A tyrosine on a helix of acylphosphatase from a Poribacteria bacterium lies at the centre of the site considered here. Arginines accompany it on the same helix, and neighbouring loops present glycines and nonpolar side chains. An 80-residue minibinder covers this surface with its strands and loops. All changes in binding are a computer model's assessment of predicted structures, and neither is measured.

Target sequence: MNRRAHLYIMVSGKVQGVGFRYFTERSAKELNLVGYVKNLPTGQVEVVAEGEKLELDQFVQLVEKGPAIAKVTNVKIQERPLNKQYKTFEIRF

Starting binder: MDEAKREVEEAFRRVIPGVEDIEVHVDDQGGAAVFFKLDGRRIFLFFPDTEEPSDIEDELERELYDALKEEILEIMRRYQ

Modelled complex:
């Protein structure tokens, strides 16, 4: 059985104002992940994704690439305990 | 608005023959996010409401962005 996991992901670079949140939301939903994506005041993008480990691995690759006009320079990932409170993936403002 | 989304979709259909599955999202901080399908490929482009240059690595994505950016910006300005 593939294990479920919860990832906290911090994305740095030219990642705000480039459609990153929409790209991330679509990618997460297509991979059946729940959680959220949010722009931070620091210029970083915060992503929480919860789901099957295999899909999370694919999701991380997509986030590391980002949308066409983004420039992702750093991605920090922490695995955390399952939250189980998310029902969908949403953009938080 | 729904009108801005319709105008963006119409621009895509006029500029990109064969485009399918156009989905437009208007960003609350300005700009348009557009998902679409072309030649069996799913593509995402974001059109910011500024005209800053973009260094788009993919040649097809760059060509499509360049072909549409001015019209999309004009549409978005009308519906701010």
């Amino acid at each position: 059985m593939n294990r479920r996991a919860h990832l906290y992901i911090m994305v740095s670079g030219k990642v705000q104002g480039v459609g990153f949140r929409y790209f991330t939301e679509r990618s997460a939903k297509e991979l059946n992940l729940v959680g959220y994506v949010k722009n931070l005041p620091t210029g970083q993008v915060e992503v929480v994704a919860e789901g099957e480990k295999l899909e999370l691995d694919q999701f991380v690759q997509l986030v590391e690439k980002g949308p066409a006009i983004a420039k992702v320079t750093n991605v920090k990932i922490q695995e955390r305990p399952l939250n189980k409170q998310y029902k969908t993936f949403e953009i938080r403002f | 608005m729904d009108e801005a989304k319709r105008e963006v979709e119409e621009a895509f259909r006029r500029v990109i023959p064969g485009v399918e599955d156009i989905e437009v999202h208007v960003d609350d901080q300005g700009g348009a996010a557009v998902f679409f399908k072309l030649d069996g490929r799913r593509i995402f482009l974001f059109f910011p409401d500024t005209e800053e240059p973009s260094d788009i690595e993919d040649e097809l994505e760059r060509e499509l962005y360049d072909a549409l950016k001015e019209e999309i910006l004009e549409i978005m300005r009308r519906y701010q």

At the outset, the binder's His25, Asp27, Ala33, Phe35, Phe44 and Phe46 surround that tyrosine, the target's Tyr22. Binder Glu23 and Asp27 form salt bridges with target Arg26 and Arg21, respectively, while binder Pro48, Ser54 and Ile56 gather around target Ile69. Each design makes swaps in the template, meaning the best binder so far, and is compared with it.

Val26Leu/Ser54Pro is predicted to diminish binding. Binder position 26, on the first strand, only grazes target Tyr22 with either side chain. Proline keeps the serine's contact with target Ile69, but nearby binder Ile56 loses target Ala68, perhaps because proline restricts the loop's shape.

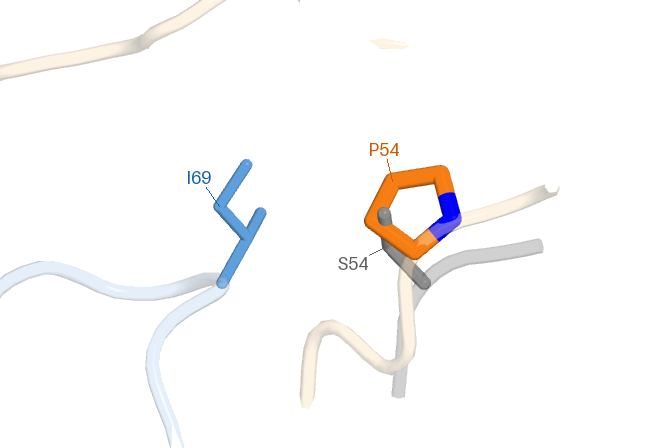
Ser54Pro is shown beside target Ile69, with the old side chain gray, the new one orange and the target residue blue. Here and below, any dashes link polar atoms that lie close in one sampled model; the text counts only contacts that most of the models share.

With Phe44Ala/Pro48Gln, computed binding goes down sharply. In the template, Phe44 on the third strand lies against target Gly19, Tyr22, Phe23 and Pro67, and loop residue Pro48 meets target Ile69. The variant cannot be placed reliably on the target. Alanine would leave the ring's space largely empty, although the polar glutamine may also contribute.

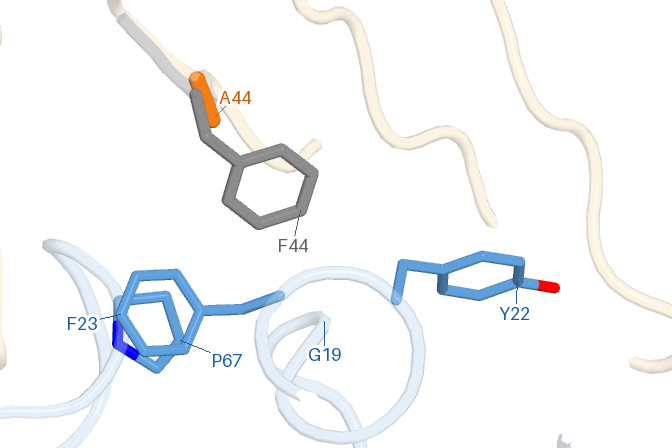
Phe44Ala is overlaid on the template's pose, among target Gly19, Tyr22, Phe23 and Pro67.

Phe35Gln/Phe44Leu is predicted to diminish binding greatly. The template's Phe35, on the second strand, rests against target Tyr22 and Arg26, so this design removes both rings from the target helix, and no dependable complex emerges. Leucine is hydrophobic but may be a poor substitute for a flat ring; its effect cannot be separated from the glutamine's.

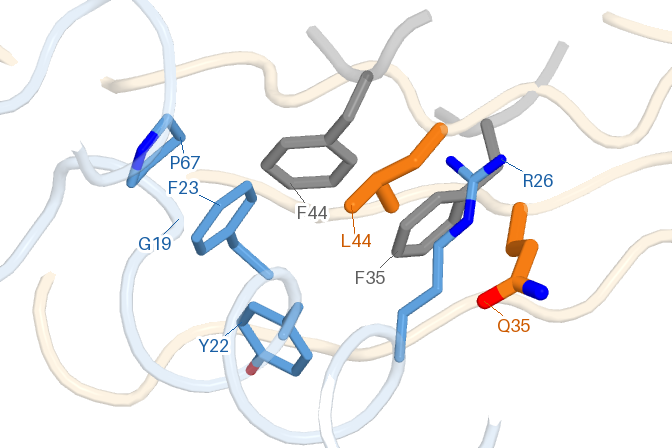
Phe35Gln and Phe44Leu appear with target Gly19, Tyr22, Phe23, Arg26 and Pro67.

Computed binding goes up with Ile22Val/Glu51Asp, which becomes the template. Both swaps shorten a binder loop side chain while preserving its character. Neither position touches the target consistently before or after, so the contacts do not explain the gain.

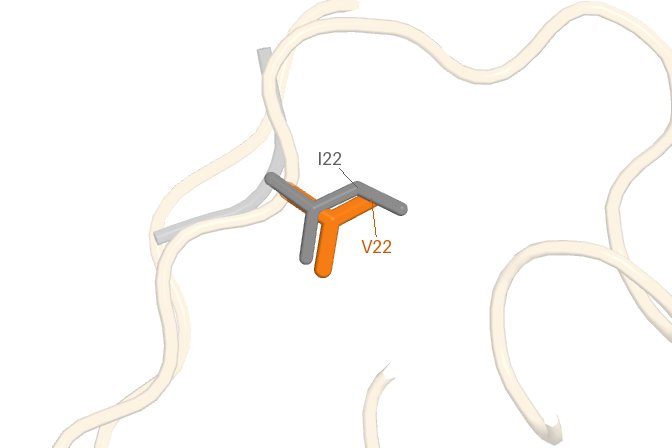
Ile22Val is shown on the binder, with no target residue near enough to draw.

Pro48Phe/Tyr65Trp sends computed binding steeply down. The new phenylalanine still meets target Ile69, but tryptophan on the binder's second helix gives up the tyrosine's faint contact with that residue, and binder Ser54 also loses it. The larger side chains may disturb the fit around this isoleucine.

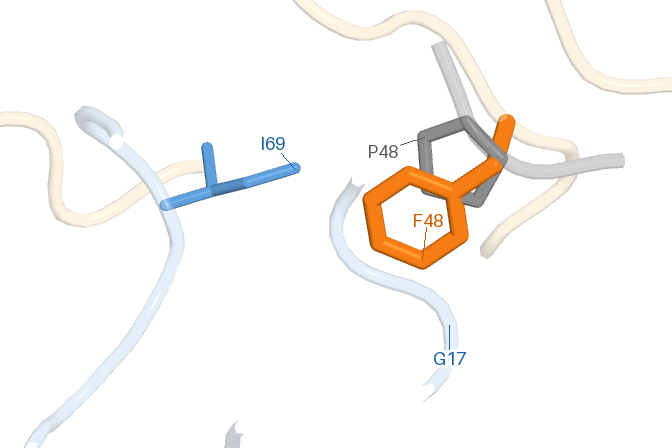
Pro48Phe is shown with target Gly17 and Ile69.

Asp28Val/Tyr65Phe is predicted to diminish binding. Before and after, binder loop position 28 brushes target Tyr22 and Phe93, and position 65 brushes target Ile69. The added hydrophobicity brings no closer packing, and the contacts leave the decline unexplained.

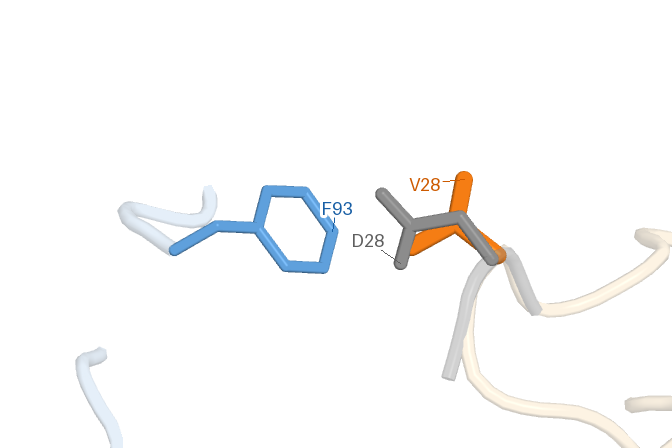
Asp28Val is shown near target Phe93.

For Phe35Tyr/Glu57Val, computed binding goes far down. The template's Phe35 lies against target Tyr22 and Arg26, whereas its loop residue Glu57 hardly reaches target Lys71. The variant has no trustworthy bound arrangement. The added hydroxyl may be hard to accommodate, or the loss of negative charge near the lysine may matter.

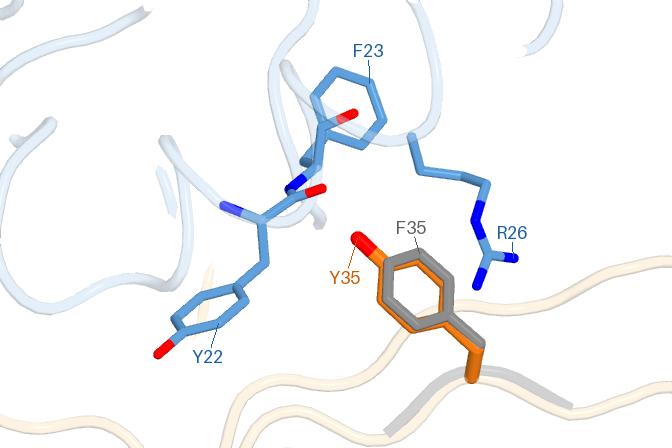
Phe35Tyr is superimposed on the template's pose beside target Tyr22, Phe23 and Arg26.

His25Thr/Pro48Thr is predicted to diminish binding. On the binder's first strand, Thr25 retains contact with target Tyr22, but Thr48 only skims target Gly17 and Ile69, where proline sat against the isoleucine. Elsewhere, binder Asp27 loses its salt bridge to target Arg21, and binder Phe35 and Ser54 lose target Tyr22 and Ile69, respectively. New packing of binder Phe46 on target Tyr22 and binder Tyr65 on target Ile69 apparently fails to compensate.

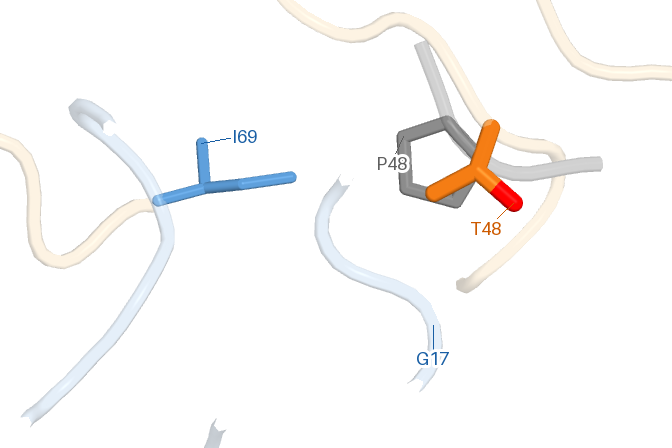
Pro48Thr appears beside target Gly17 and Ile69.

Computed binding goes down markedly with Val8Ile/Ser54Pro. Position 8, in the binder's first helix, has no lasting target contact in either form, and Pro54 preserves packing on target Ile69. Binder Asp28 gains a salt bridge to target Arg21, while binder Asp55 loses a backbone hydrogen bond to target Lys71. This repeated decline with proline suggests that it suits the loop poorly, though neither design isolates it.

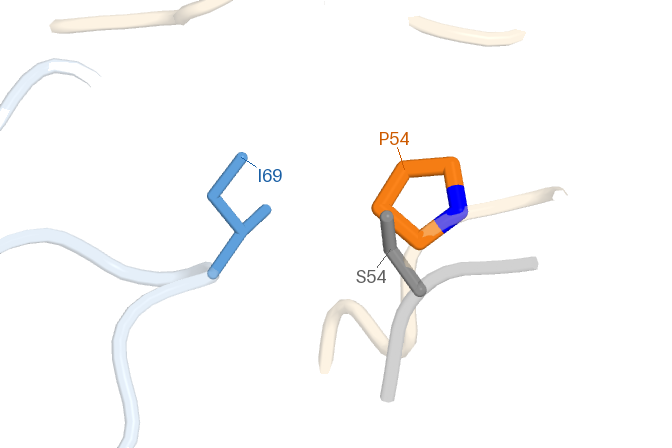
Ser54Pro is shown next to target Ile69.

Ile56Val/Tyr65Leu is predicted to diminish binding substantially. The binder's shorter Val56 still meets target Ala68 and Ile69, and Leu65, like the tyrosine, scarcely touches the latter. Binder Val26 even gains a backbone hydrogen bond to target Tyr22, and binder Asp28 a salt bridge to target Arg21. These contacts do not account for the loss, though smaller side chains might fill the space less well.

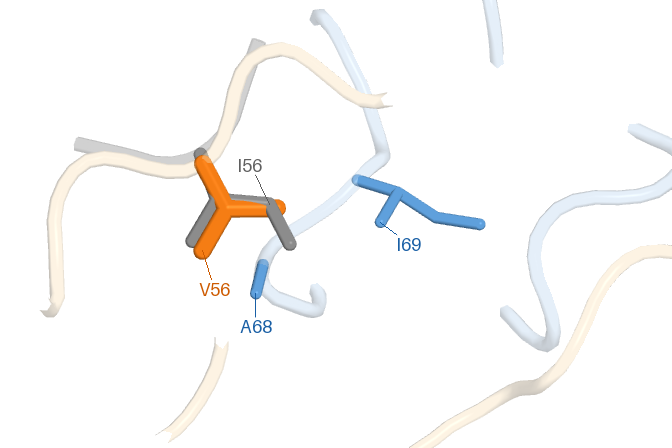
Ile56Val appears with target Ala68 and Ile69.

With Asp27Leu/Phe44Leu, computed binding goes down sharply. The template's Asp27, on the first strand, pairs with target Arg21 and both hydrogen-bonds to and lies against target Tyr22. Leucine can supply neither polar interaction, and the other swap again removes the ring at binder position 44. Either loss could explain why the model finds no convincing placement.

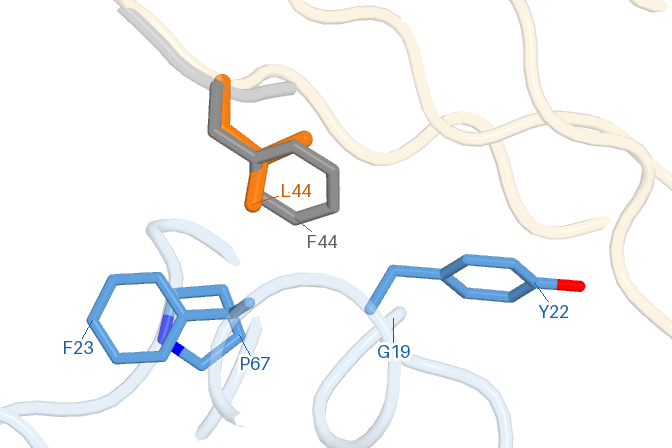
Phe44Leu is laid over the template's pose with target Gly19, Tyr22, Phe23 and Pro67.

His25Phe/Ser54Val is predicted to boost binding, and both swaps join Ile22Val/Glu51Asp in the template. Binder positions 25 and 54 keep their partners, target Tyr22 and Ile69, but now offer nonpolar surfaces. A phenyl ring plausibly suits the tyrosine, and valine the isoleucine, although neither swap can be credited alone. The gain comes despite the loss of binder Asp55's backbone hydrogen bond to target Lys71.

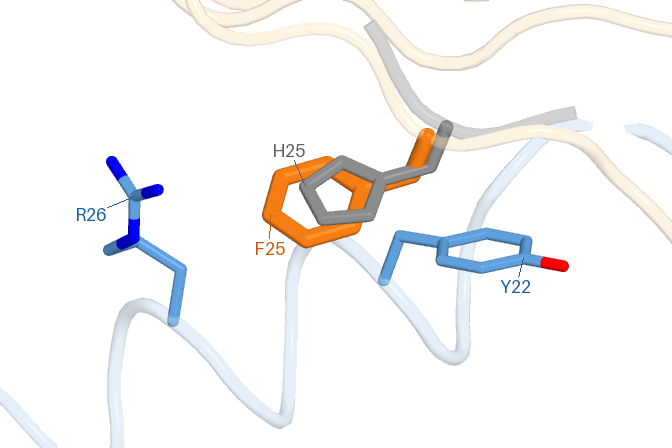
His25Phe is shown with target Tyr22 and Arg26.

Phe25Glu/Phe35Ile takes computed binding far down. Binder Glu25 still lies against target Tyr22, but Ile35 leaves that tyrosine and only grazes target Arg26. Binder Phe44 and Phe46 also lose target Gly19 and Ile69, respectively. Replacing the rings with a charged and a branched side chain seems to loosen the neighbouring packing too.

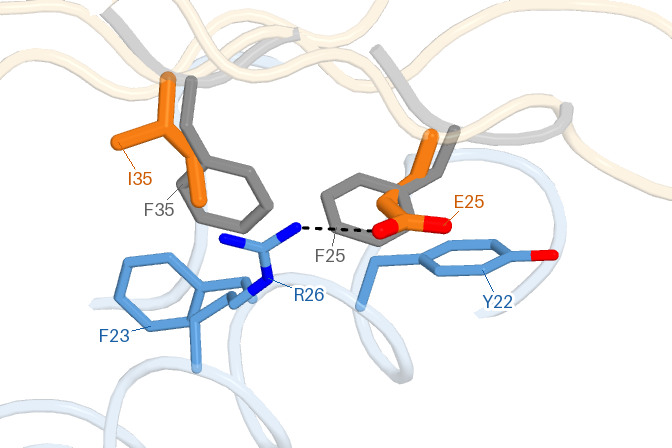
Phe25Glu and Phe35Ile appear with target Tyr22, Phe23 and Arg26.

Phe25Leu/Asp27Tyr is predicted to diminish binding greatly. Both template residues contact target Tyr22, and the variant's position on the target is too uncertain to assign new contacts. Tyrosine is bulky and lacks the charge that pairs with target Arg21, a likely cost alongside the loss of the binder's ring at position 25.

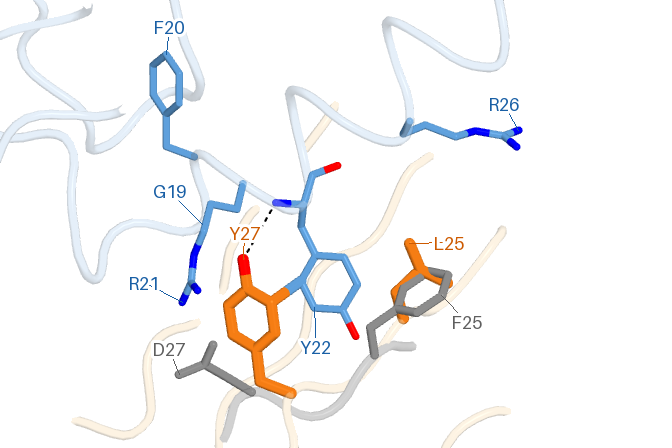
Phe25Leu and Asp27Tyr are shown among target Gly19, Phe20, Arg21, Tyr22 and Arg26.

Computed binding goes steeply down with Asp27Glu/Phe35Leu. Although charge and hydrophobicity are conserved, no reliable complex is predicted. The longer glutamate may misplace the carboxylate that engages target Arg21 and Tyr22, and leucine may cover target Tyr22 and Arg26 less well than phenylalanine.

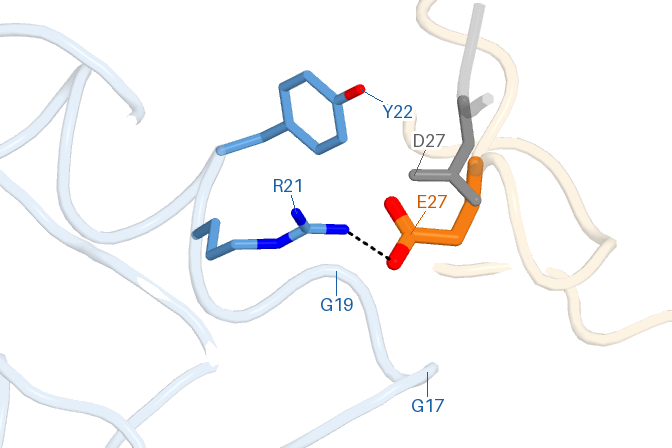
Asp27Glu appears with target Gly17, Gly19, Arg21 and Tyr22.

Arg42Lys/Glu52Asp is predicted to boost binding, and both swaps are kept. Binder Arg42, on the third strand, lies near the like-charged target Arg26 in the starting complex, but in the current template it forms a salt bridge with target Glu30. Lysine preserves that bridge, and binder loop position 52 makes no persistent target contact with either acid. The contacts reveal no clear cause for the gain.

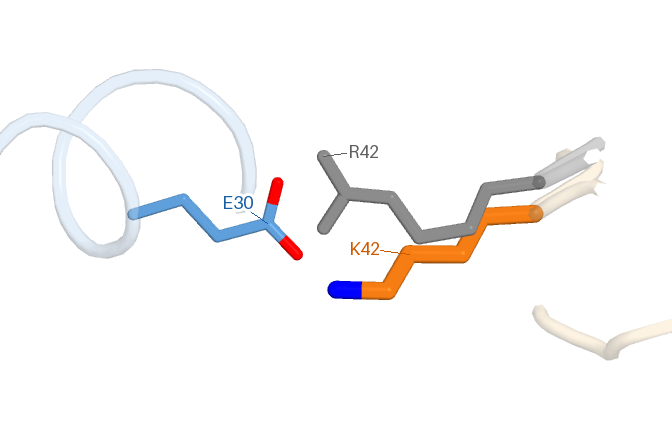
Arg42Lys is shown with target Glu30.

The best design overall carries Ile22Val/His25Phe/Arg42Lys/Glu51Asp/Glu52Asp/Ser54Val. Its computed binding is far better than the starting binder's, and its interface is predicted with confidence.

Final binder: MDEAKREVEEAFRRVIPGVEDVEVFVDDQGGAAVFFKLDGRKIFLFFPDTDDPVDIEDELERELYDALKEEILEIMRRYQ

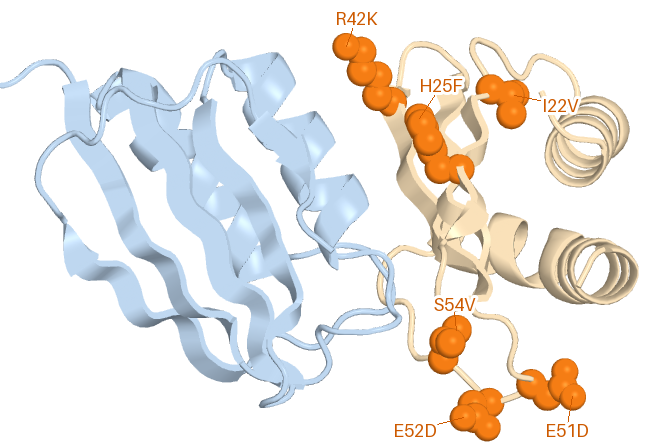
The whole final complex shows the target in pale blue and the binder in pale orange, with side chains that differ from the start as orange spheres.

For this target, the predictions favor an aromatic enclosure around its Tyr22, built from binder Phe25, Phe35 and Phe44 together with the small Ala33. Binder Phe44 also covers target Gly19, Phe23 and Pro67, while binder Phe46 extends the nonpolar surface across target Gly17, Val18, Gly19 and Ile69. Around that isoleucine, the favored binder has the moderately sized nonpolar residues Pro48, Val54 and Ile56. Complementary charges complete the interface: binder Asp27 with target Arg21, binder Glu23 with target Arg26, and binder Lys42 with target Glu30.

The predictions disfavor designs that replace the binder's Phe35, Phe44 or Asp27, even with close relatives, or that put a non-aromatic residue at position 25. They also discourage proline at binder position 54, shortening Ile56, and replacing Pro48 or Tyr65. Because the swaps come in pairs, these preferences are inferences, best supported where different designs altering the same position point the same way.